# Nanobody substitutions at the surface of NrdH-redoxin

The binder covers a patch of NrdH-redoxin from Actinomycetota where loops meet a strand and the edges of helices. Exposed tryptophans and other aromatic rings lie there among charged side chains and accessible backbone groups. The binder is a 122-residue nanobody that reaches this surface with its three variable loops, CDR1, CDR2 and CDR3.

Target sequence: MSPLLRRKSPEPADRTVTLVAKPGCHLCDEAREVIVRVTAELGAAFEEKDITQDEELYRRYWEQIPVTLVDGRQHDFWRVDESRLRKALGA

Starting nanobody: QVQLQESGGGLVQAGGSLRLSCAASGTIFRLSPMGWYRQAPGKERELVASIRDPSTTLYADSVKGRFTISRDNAKNTVYLQMNSLKPEDTAVYYCAVRVYYDGSGYNEYHYWGQGTQVTVSS

This is the structural model for those sequences.
Amino acid sequence: MSPLLRRKSPEPADRTVTLVAKPGCHLCDEAREVIVRVTAELGAAFEEKDITQDEELYRRYWEQIPVTLVDGRQHDFWRVDESRLRKALGA
Amino acid sequence: QVQLQESGGGLVQAGGSLRLSCAASGTIFRLSPMGWYRQAPGKERELVASIRDPSTTLYADSVKGRFTISRDNAKNTVYLQMNSLKPEDTAVYYCAVRVYYDGSGYNEYHYWGQGTQVTVSS
Repeated sequence: MSPLLRRKSPEPADRTVTLVAKPGCHLCDEAREVIVRVTAELGAAFEEKDITQDEELYRRYWEQIPVTLVDGRQHDFWRVDESRLRKALGA
Repeated sequence: QVQLQESGGGLVQAGGSLRLSCAASGTIFRLSPMGWYRQAPGKERELVASIRDPSTTLYADSVKGRFTISRDNAKNTVYLQMNSLKPEDTAVYYCAVRVYYDGSGYNEYHYWGQGTQVTVSS
């Protein structure tokens, strides 16, 4: 059985939110709490990357952690706003 | 507008120590990275050390274990403690701060000090 219409944009469930962070980062903990709640509600995928485990990742993001990526593109840094994240995910 | 004023440079014998200071005027967010770059004659300016907060720093490989960066947000001042100095450390040292203007991370500006000379004699 196939759908009669093709979707033009990703649904929230087809999206991935990536938190770029490191251990011992208070702002990272705050961002994680928002992201986990929003992705759980919308059915989006959540993943986290630890910059201390990858030298290139550290050099790229160390100034801006926590960084929130939506489908690999930078959405926000230092803070995450729940309303703006929901909008970015199509909700 | 941010203005940066360096101090602490000078002449020192190899194996000696110096402490550089950089005071910033103007408004700086506590998360804006502050740091030190250096430029020797005929060479490109290179990062020495930078700090966002005490647990979040970056050092050039050539100075790890010898130099320590620290920051006093109450004074808007960044410090570079330079120990076990070598002639190769001879350069003009510049203080810098990076300011971000939006959430994208791509709208940013580097403010620079005038530089302070460090000369390490053999």

Residues are numbered sequentially along each chain, not by an antibody scheme. Every structure and binding outcome here is a computed prediction, not a measurement. Each variant is made from, and compared with, the working design: the best so far, initially the starting nanobody.

## Variant 1: R98K

Problem. What does R98K, in CDR3, do to predicted binding?

Solution. Predicted binding is weaker. Binder Arg98 lies against target Glu63 and forms a salt bridge with it. Lysine keeps the charge but is shorter and offers fewer hydrogen bonds, which may matter in this setting. The variant cannot be placed reliably on the target, so its contacts are unknown.

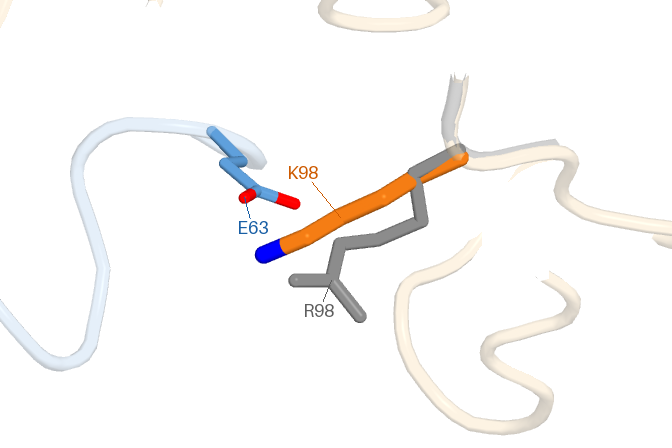
R98K overlaid on the earlier pose beside target Glu63, with the old side chain gray, the new one orange and the target blue. Here and below, any dashes link polar atoms that lie close in one sampled model; only those that persist from model to model count as bonds in the text.

## Variant 2: R98P

Problem. How does proline fare at the same position, in R98P?

Solution. It scores below the working design. Proline cannot form a salt bridge with target Glu63, and it restricts the backbone. Either could contribute, but no dependable pose emerges to distinguish them.

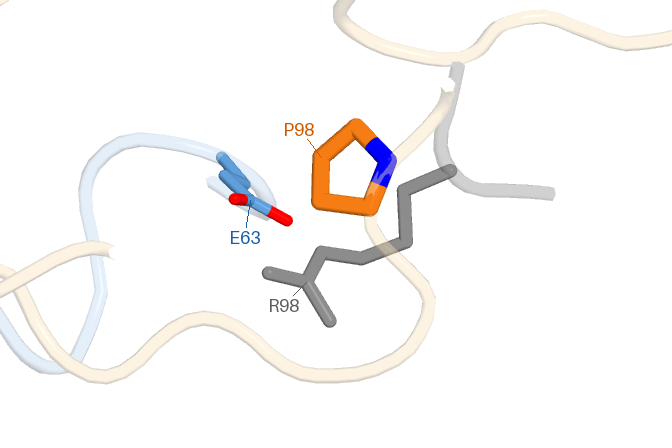
R98P overlaid on the earlier pose, with target Glu63.

## Variant 3: S32D + R52K + T57F

Problem. What follows from S32D + R52K + T57F, spanning CDR1 and CDR2?

Solution. The combination is predicted to be damaging. Binder Arg52 rests against target Trp62, Glu63 and Ile65, hydrogen bonding to the backbone of the last two, a network lysine may struggle to reproduce. Binder Ser32 only grazes target Trp78, while binder Thr57 bonds through its backbone to target Tyr58. The new pose is uncertain, and no substitution can be singled out.

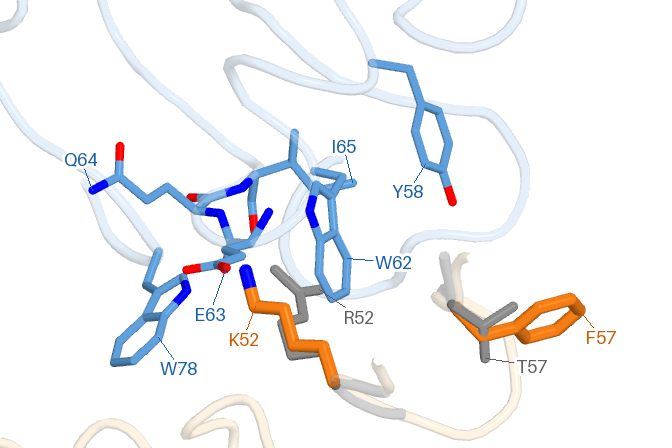
R52K and T57F overlaid on the earlier pose, near target Tyr58, Trp62, Glu63 and Ile65.

## Variant 4: S50K + I51L + Y100S

Problem. How does S50K + I51L + Y100S compare with the working design?

Solution. It scores lower, with no reliable placement. Binder Tyr100 hydrogen bonds to target Glu63 and covers Gln64, Phe77 and Trp78, a span serine cannot match. Lysine also adds length and charge where binder Ser50 meets target Trp62, which binder Ile51 merely brushes. Lost packing and crowding are both plausible causes.

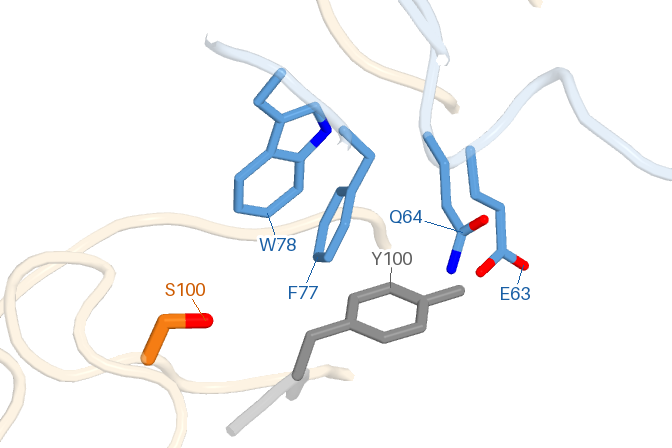
Y100S overlaid on the earlier pose, with target Glu63, Gln64, Phe77 and Trp78.

## Variant 5: P33I

Problem. What is the effect of P33I in CDR1?

Solution. Predicted binding weakens. Binder Pro33 sits against target Glu63, and its compact ring also limits backbone motion. Isoleucine is bulkier and lacks that restraint, so it may disturb the fit, although the modelled complex is too uncertain to show how.

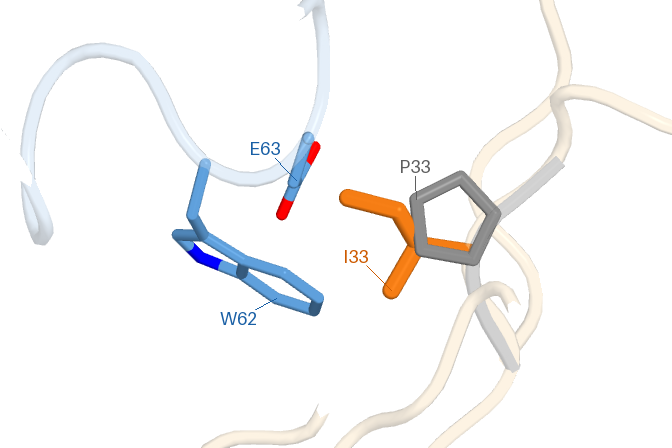
P33I overlaid on the earlier pose, with target Trp62 and Glu63.

## Variant 6: P33T

Problem. And what of the smaller, polar side chain in P33T?

Solution. This too is predicted to be damaging, and the pose is unresolved. Threonine could in principle hydrogen bond to target Glu63. That polar and nonpolar replacements both fall short suggests that proline's shape matters here.

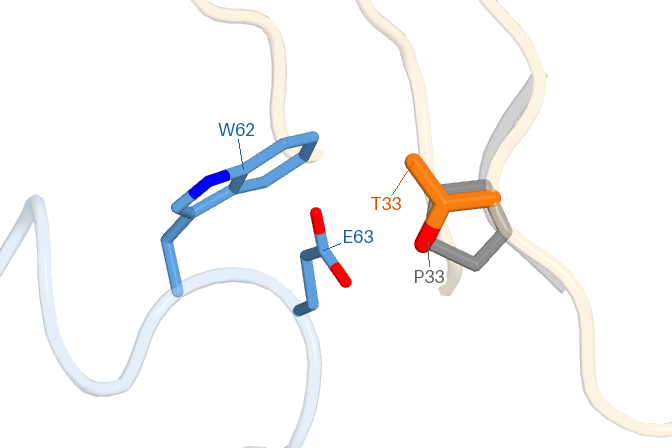
P33T overlaid on the earlier pose, with target Trp62 and Glu63.

## Variant 7: S55D + T57V + R98N

Problem. What happens with S55D + T57V + R98N?

Solution. The variant scores below the working design. Binder Ser55 hydrogen bonds to target Lys22, so aspartate looks a reasonable partner, and valine retains the backbone group that meets target Tyr58. Asparagine, however, gives up the charge that pairs with target Glu63. That loss might outweigh any gain, but no trustworthy pose supports the inference.

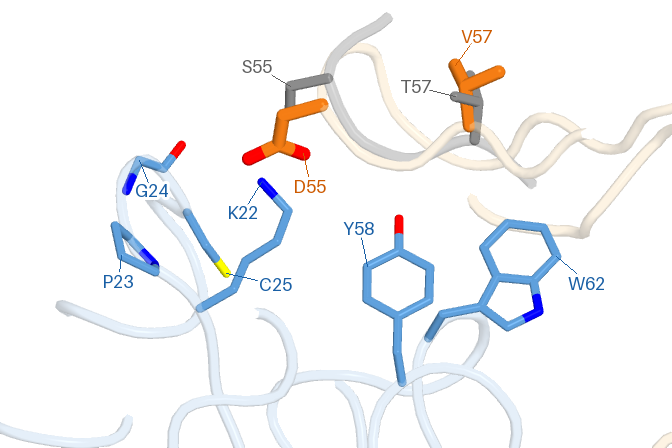
S55D and T57V overlaid on the earlier pose, near target Lys22, Tyr58 and Trp62.

## Variant 8: L31F + T57N + R98M

Problem. Where does L31F + T57N + R98M, touching every CDR, leave the design?

Solution. Predicted binding is weaker. Binder Leu31 nestles against target Leu27 and Trp78, where phenylalanine would need more room. Methionine keeps much of arginine's length but cannot form a salt bridge with target Glu63. With the placement in doubt, neither effect can be separated from T57N, beside target Tyr58.

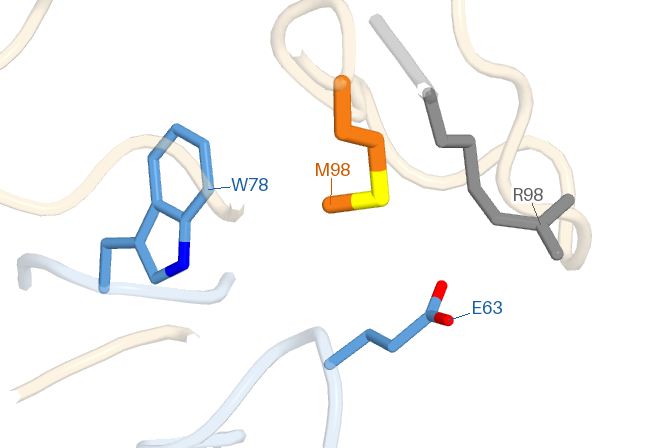
R98M with target Glu63 and Trp78.

## Variant 9: S50M

Problem. What does S50M do on its own in CDR2?

Solution. It is predicted to be damaging. Methionine might seem a good partner for target Trp62, but small binder Ser50 already touches that residue. There may be no room for a longer side chain, though the prediction settles on no clear pose.

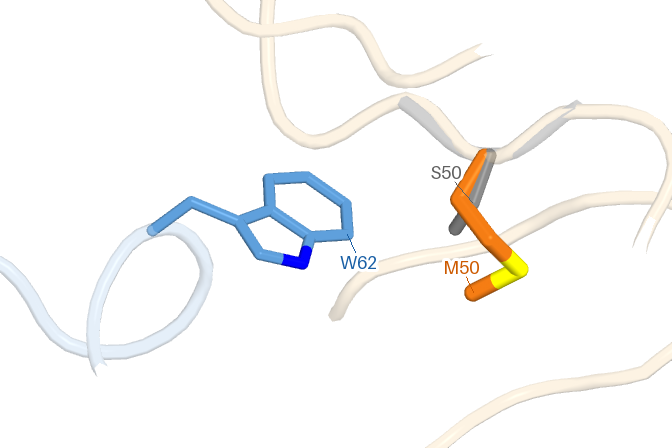
S50M overlaid on the earlier pose, with target Trp62.

## Variant 10: R52D + T57I + Y100S

Problem. How does the nanobody respond to R52D + T57I + Y100S?

Solution. It scores below the working design and has no credible pose. Unlike binder Arg52, aspartate cannot donate side-chain hydrogen bonds to the target backbone, and it brings negative charge near target Glu63. Serine again removes the ring beside target Phe77 and Trp78. Either could be costly, and the role of T57I, by target Tyr58, is unknown.

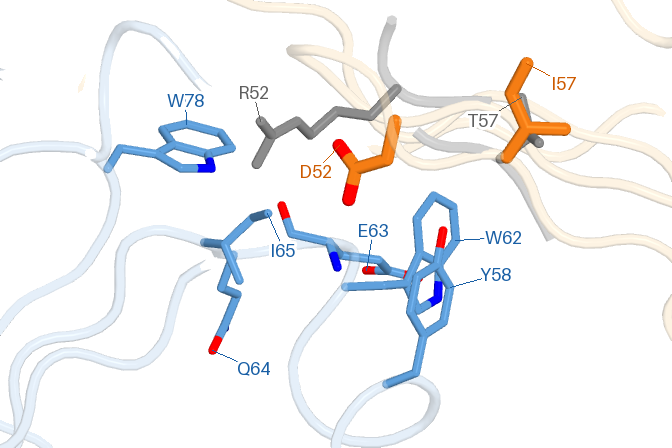
R52D and T57I overlaid on the earlier pose, near target Tyr58, Trp62, Glu63 and Ile65.

## Variant 11: S32Y + S55V + T57G

Problem. What is predicted for S32Y + S55V + T57G?

Solution. Weaker predicted binding results, with the binder's position uncertain. Valine lacks the hydroxyl that binder Ser55 offers target Lys22. Glycine may loosen the backbone facing target Tyr58, and tyrosine adds bulk near target Trp78. Their separate effects cannot be told apart.

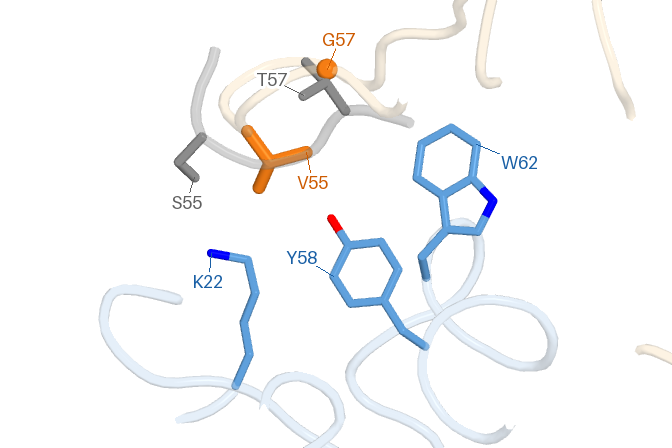
S55V and T57G overlaid on the earlier pose, with target Lys22, Tyr58 and Trp62.

## Variant 12: T56M

Problem. What difference does T56M make in CDR2?

Solution. It is predicted to be tolerated, scoring about level. Binder Thr56 touches target Lys22 and Trp62, whereas methionine touches Lys22 and Ile65. Binder Arg52 gains contact with target Trp78, but binder Ser55 loses its hydrogen bond to target Lys22. The gains and losses appear to cancel, and the starting nanobody remains the working design.

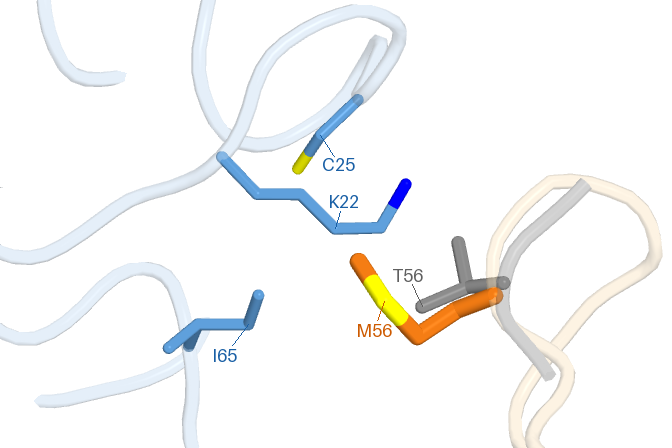
T56M with the old binder overlaid on the new pose, near target Lys22, Cys25 and Ile65.

## Variant 13: R30Q + T56L + G103V

Problem. How does R30Q + T56L + G103V fare?

Solution. It scores far above the working design and replaces it. Binder Leu56, like methionine, trades target Trp62 for Ile65 while staying against Lys22. Its branched, nonpolar shape may fit there better, and this time no loss of the binder Ser55 hydrogen bond appears. Binder Arg52 adds a hydrogen bond to the backbone of target Trp62.

Binder position 30 has no steady contact before or after. Binder Val103 only skims target Asp76 and Phe77, a narrower stretch than glycine brushed, and binder Ser104 loses its backbone hydrogen bond to target Gln74. Leucine offers the most visible explanation, but the gain belongs to the combination.

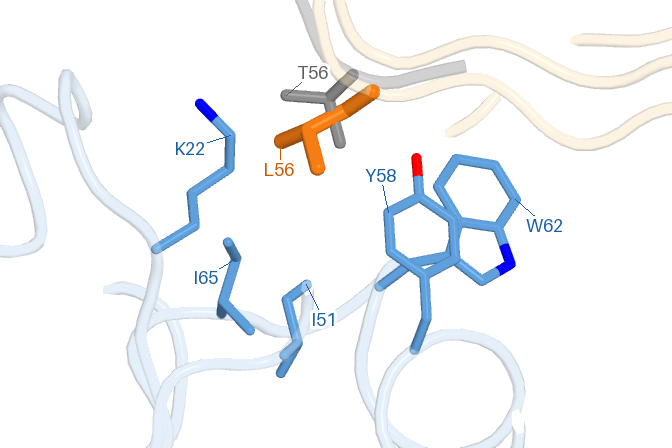
T56L with target Lys22, Tyr58, Trp62 and Ile65.

## Variant 14: P33Q

Problem. What does P33Q do in this new background?

Solution. Predicted binding is much weaker, and the pose becomes unreliable. Binder Pro33 now lies against both target Trp62 and Glu63. Flexible glutamine joins isoleucine and threonine as a poor substitute, supporting the inference that this spot favors a compact, rigid ring.

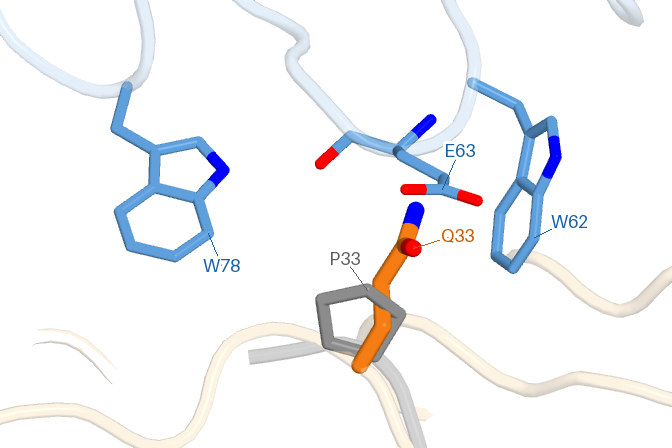
P33Q overlaid on the earlier pose, with target Trp62, Glu63 and Trp78.

## Variant 15: L56Y

Problem. What happens when L56Y puts an aromatic ring in CDR2?

Solution. The substitution is predicted to be severely damaging. Binder Leu56 fits against target Lys22 and Ile65. Since threonine, methionine and leucine are all accommodated, tyrosine's broad, rigid ring may simply be too large. No firm pose is available to confirm a clash.

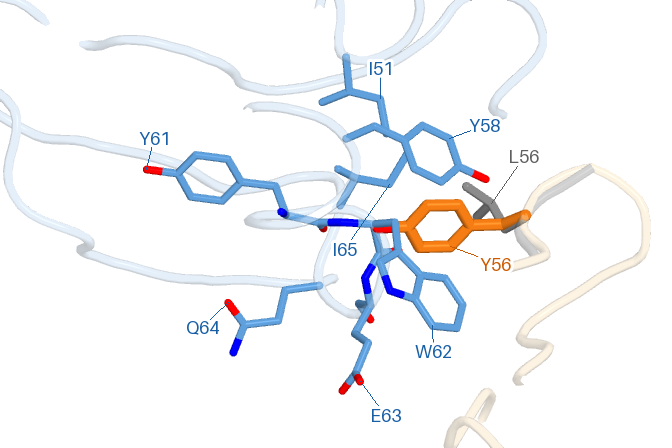
L56Y overlaid on the earlier pose, near target Tyr58, Trp62 and Ile65.

## Variant 16: F29L + Y100F + V103P

Problem. What comes of F29L + Y100F + V103P?

Solution. The set is predicted to be advantageous and becomes the working design. Binder Tyr100 has by now lost its hydrogen bond to target Glu63, so its hydroxyl may be dispensable. Phenylalanine keeps the contacts with target Phe77 and Trp78 and adds Gln64. Binder Pro103 settles against target Asp76 and Arg84, and binder Ser104 regains its backbone bond to target Gln74, perhaps because proline steadies CDR3.

Binder Leu58 also reaches target Arg59, although framework Lys64 of the binder now brings a like charge near that arginine. Binder position 29 makes no steady contact either way. No substitution can claim the gain alone.

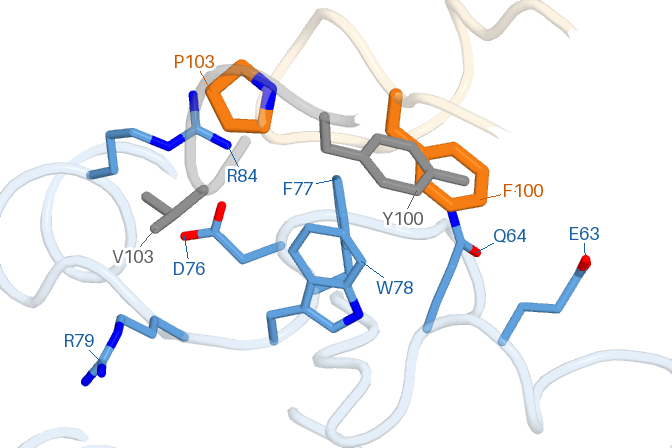
Y100F and V103P near target Gln64, Asp76, Phe77, Trp78 and Arg84.

## Variant 17: S32D + S50A + F100N

Problem. How does S32D + S50A + F100N compare?

Solution. It scores far below the working design, without a convincing pose. Asparagine cannot match the nonpolar surface that binder Phe100 presents to target Gln64, Phe77 and Trp78. This agrees with the Y100S variants, but aspartate near target Trp78 and the lost serine hydroxyl beside target Trp62 could also contribute.

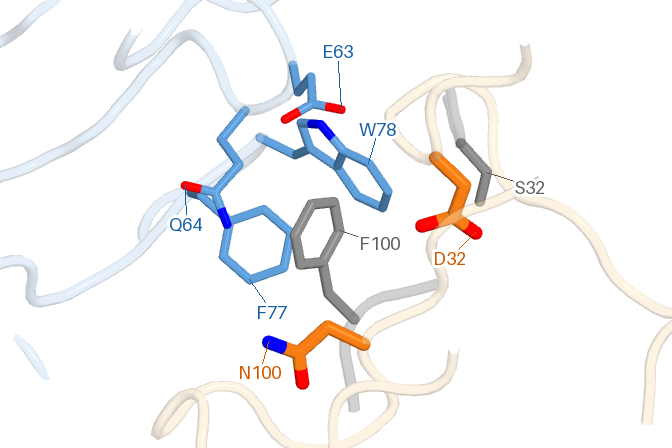
F100N and S32D overlaid on the earlier pose, with target Glu63, Gln64, Phe77 and Trp78.

## Variant 18: L31V + R98Y + Y106D

Problem. What is the effect of L31V + R98Y + Y106D?

Solution. Predicted binding falls sharply. Binder Val31 still meets target Leu27 and Trp78, and binder Tyr98 still touches target Glu63, but the salt bridge is gone. Binder Asp106 lacks even tyrosine's faint contact with target Gln74. Binder Pro103 leaves target Arg84, and binder Ser104 loses its bond to target Gln74. A loosened CDR3 is a plausible cause, though it cannot be traced to one substitution.

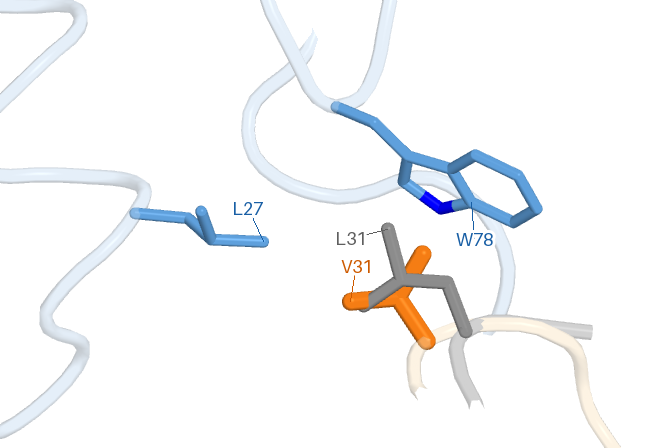
L31V with target Leu27 and Trp78.

## Variant 19: R98K

Problem. What does R98K do in the present working design?

Solution. Predicted binding is stronger, and the substitution is kept. Binder Lys98 preserves both the contact and the salt bridge with target Glu63. Binder Leu29 now reaches target Trp78, and binder Phe100 reaches target Glu63. Against this, binder Leu58 leaves target Arg59, and binder Glu108 comes close to the like-charged target Glu63.

The same substitution scores lower in the starting nanobody. The intervening changes may let the shorter side chain fit, though the contacts do not establish why. A substitution's value depends on its background.

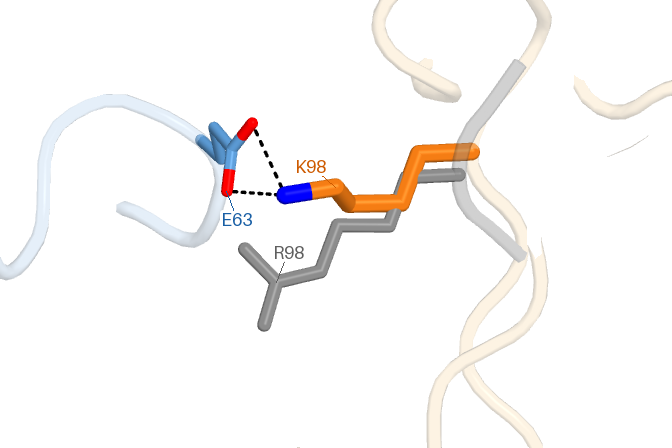
R98K with target Glu63.

## The final design

Variant 19 is the best overall, scoring far above the start with a confidently predicted interface. Its net changes are F29L + R30Q + T56L + R98K + Y100F + G103P.

Final nanobody: QVQLQESGGGLVQAGGSLRLSCAASGTILQLSPMGWYRQAPGKERELVASIRDPSLTLYADSVKGRFTISRDNAKNTVYLQMNSLKPEDTAVYYCAVKVFYDPSGYNEYHYWGQGTQVTVSS

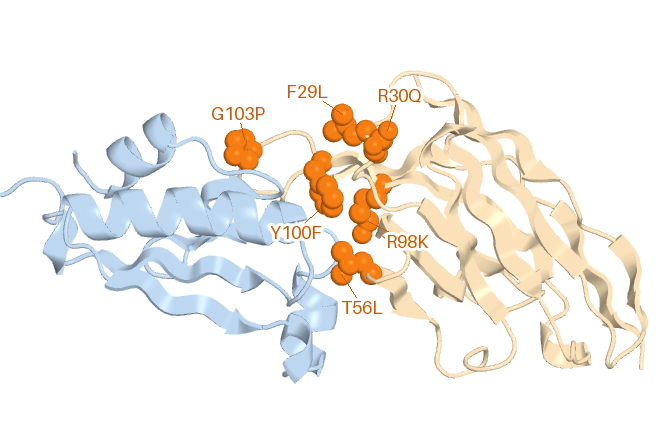
The final complex, with the target pale blue, the binder pale orange and the side chains that differ from the start as orange spheres.

## What this target wants from a binder

Around the target loop from Trp62 to Ile65, the predictions favor arginine at binder position 52 to bond with the backbone, proline at 33 and a small serine at 50. Target Glu63 is best met by a positive charge at binder position 98, arginine or lysine according to background. A medium-sized nonpolar side chain such as leucine suits binder position 56, with binder Ser55 hydrogen bonding to target Lys22.

Around target Phe77 and Trp78, the predictions favor an aromatic ring at binder position 100, with leucines at 29 and 31 also covering the tryptophan. Binder Pro103 accompanies a CDR3 shape that reaches target Arg84, while binder Ser104 and Gly105 make backbone hydrogen bonds to target Gln74 and Gln64.

They disfavor replacing binder Pro33, a long side chain at 50 and tyrosine at 56. Uncharged residues at 98, small polar residues at 100 and replacements of binder Arg52 also score poorly, although that evidence comes mostly from combined substitutions.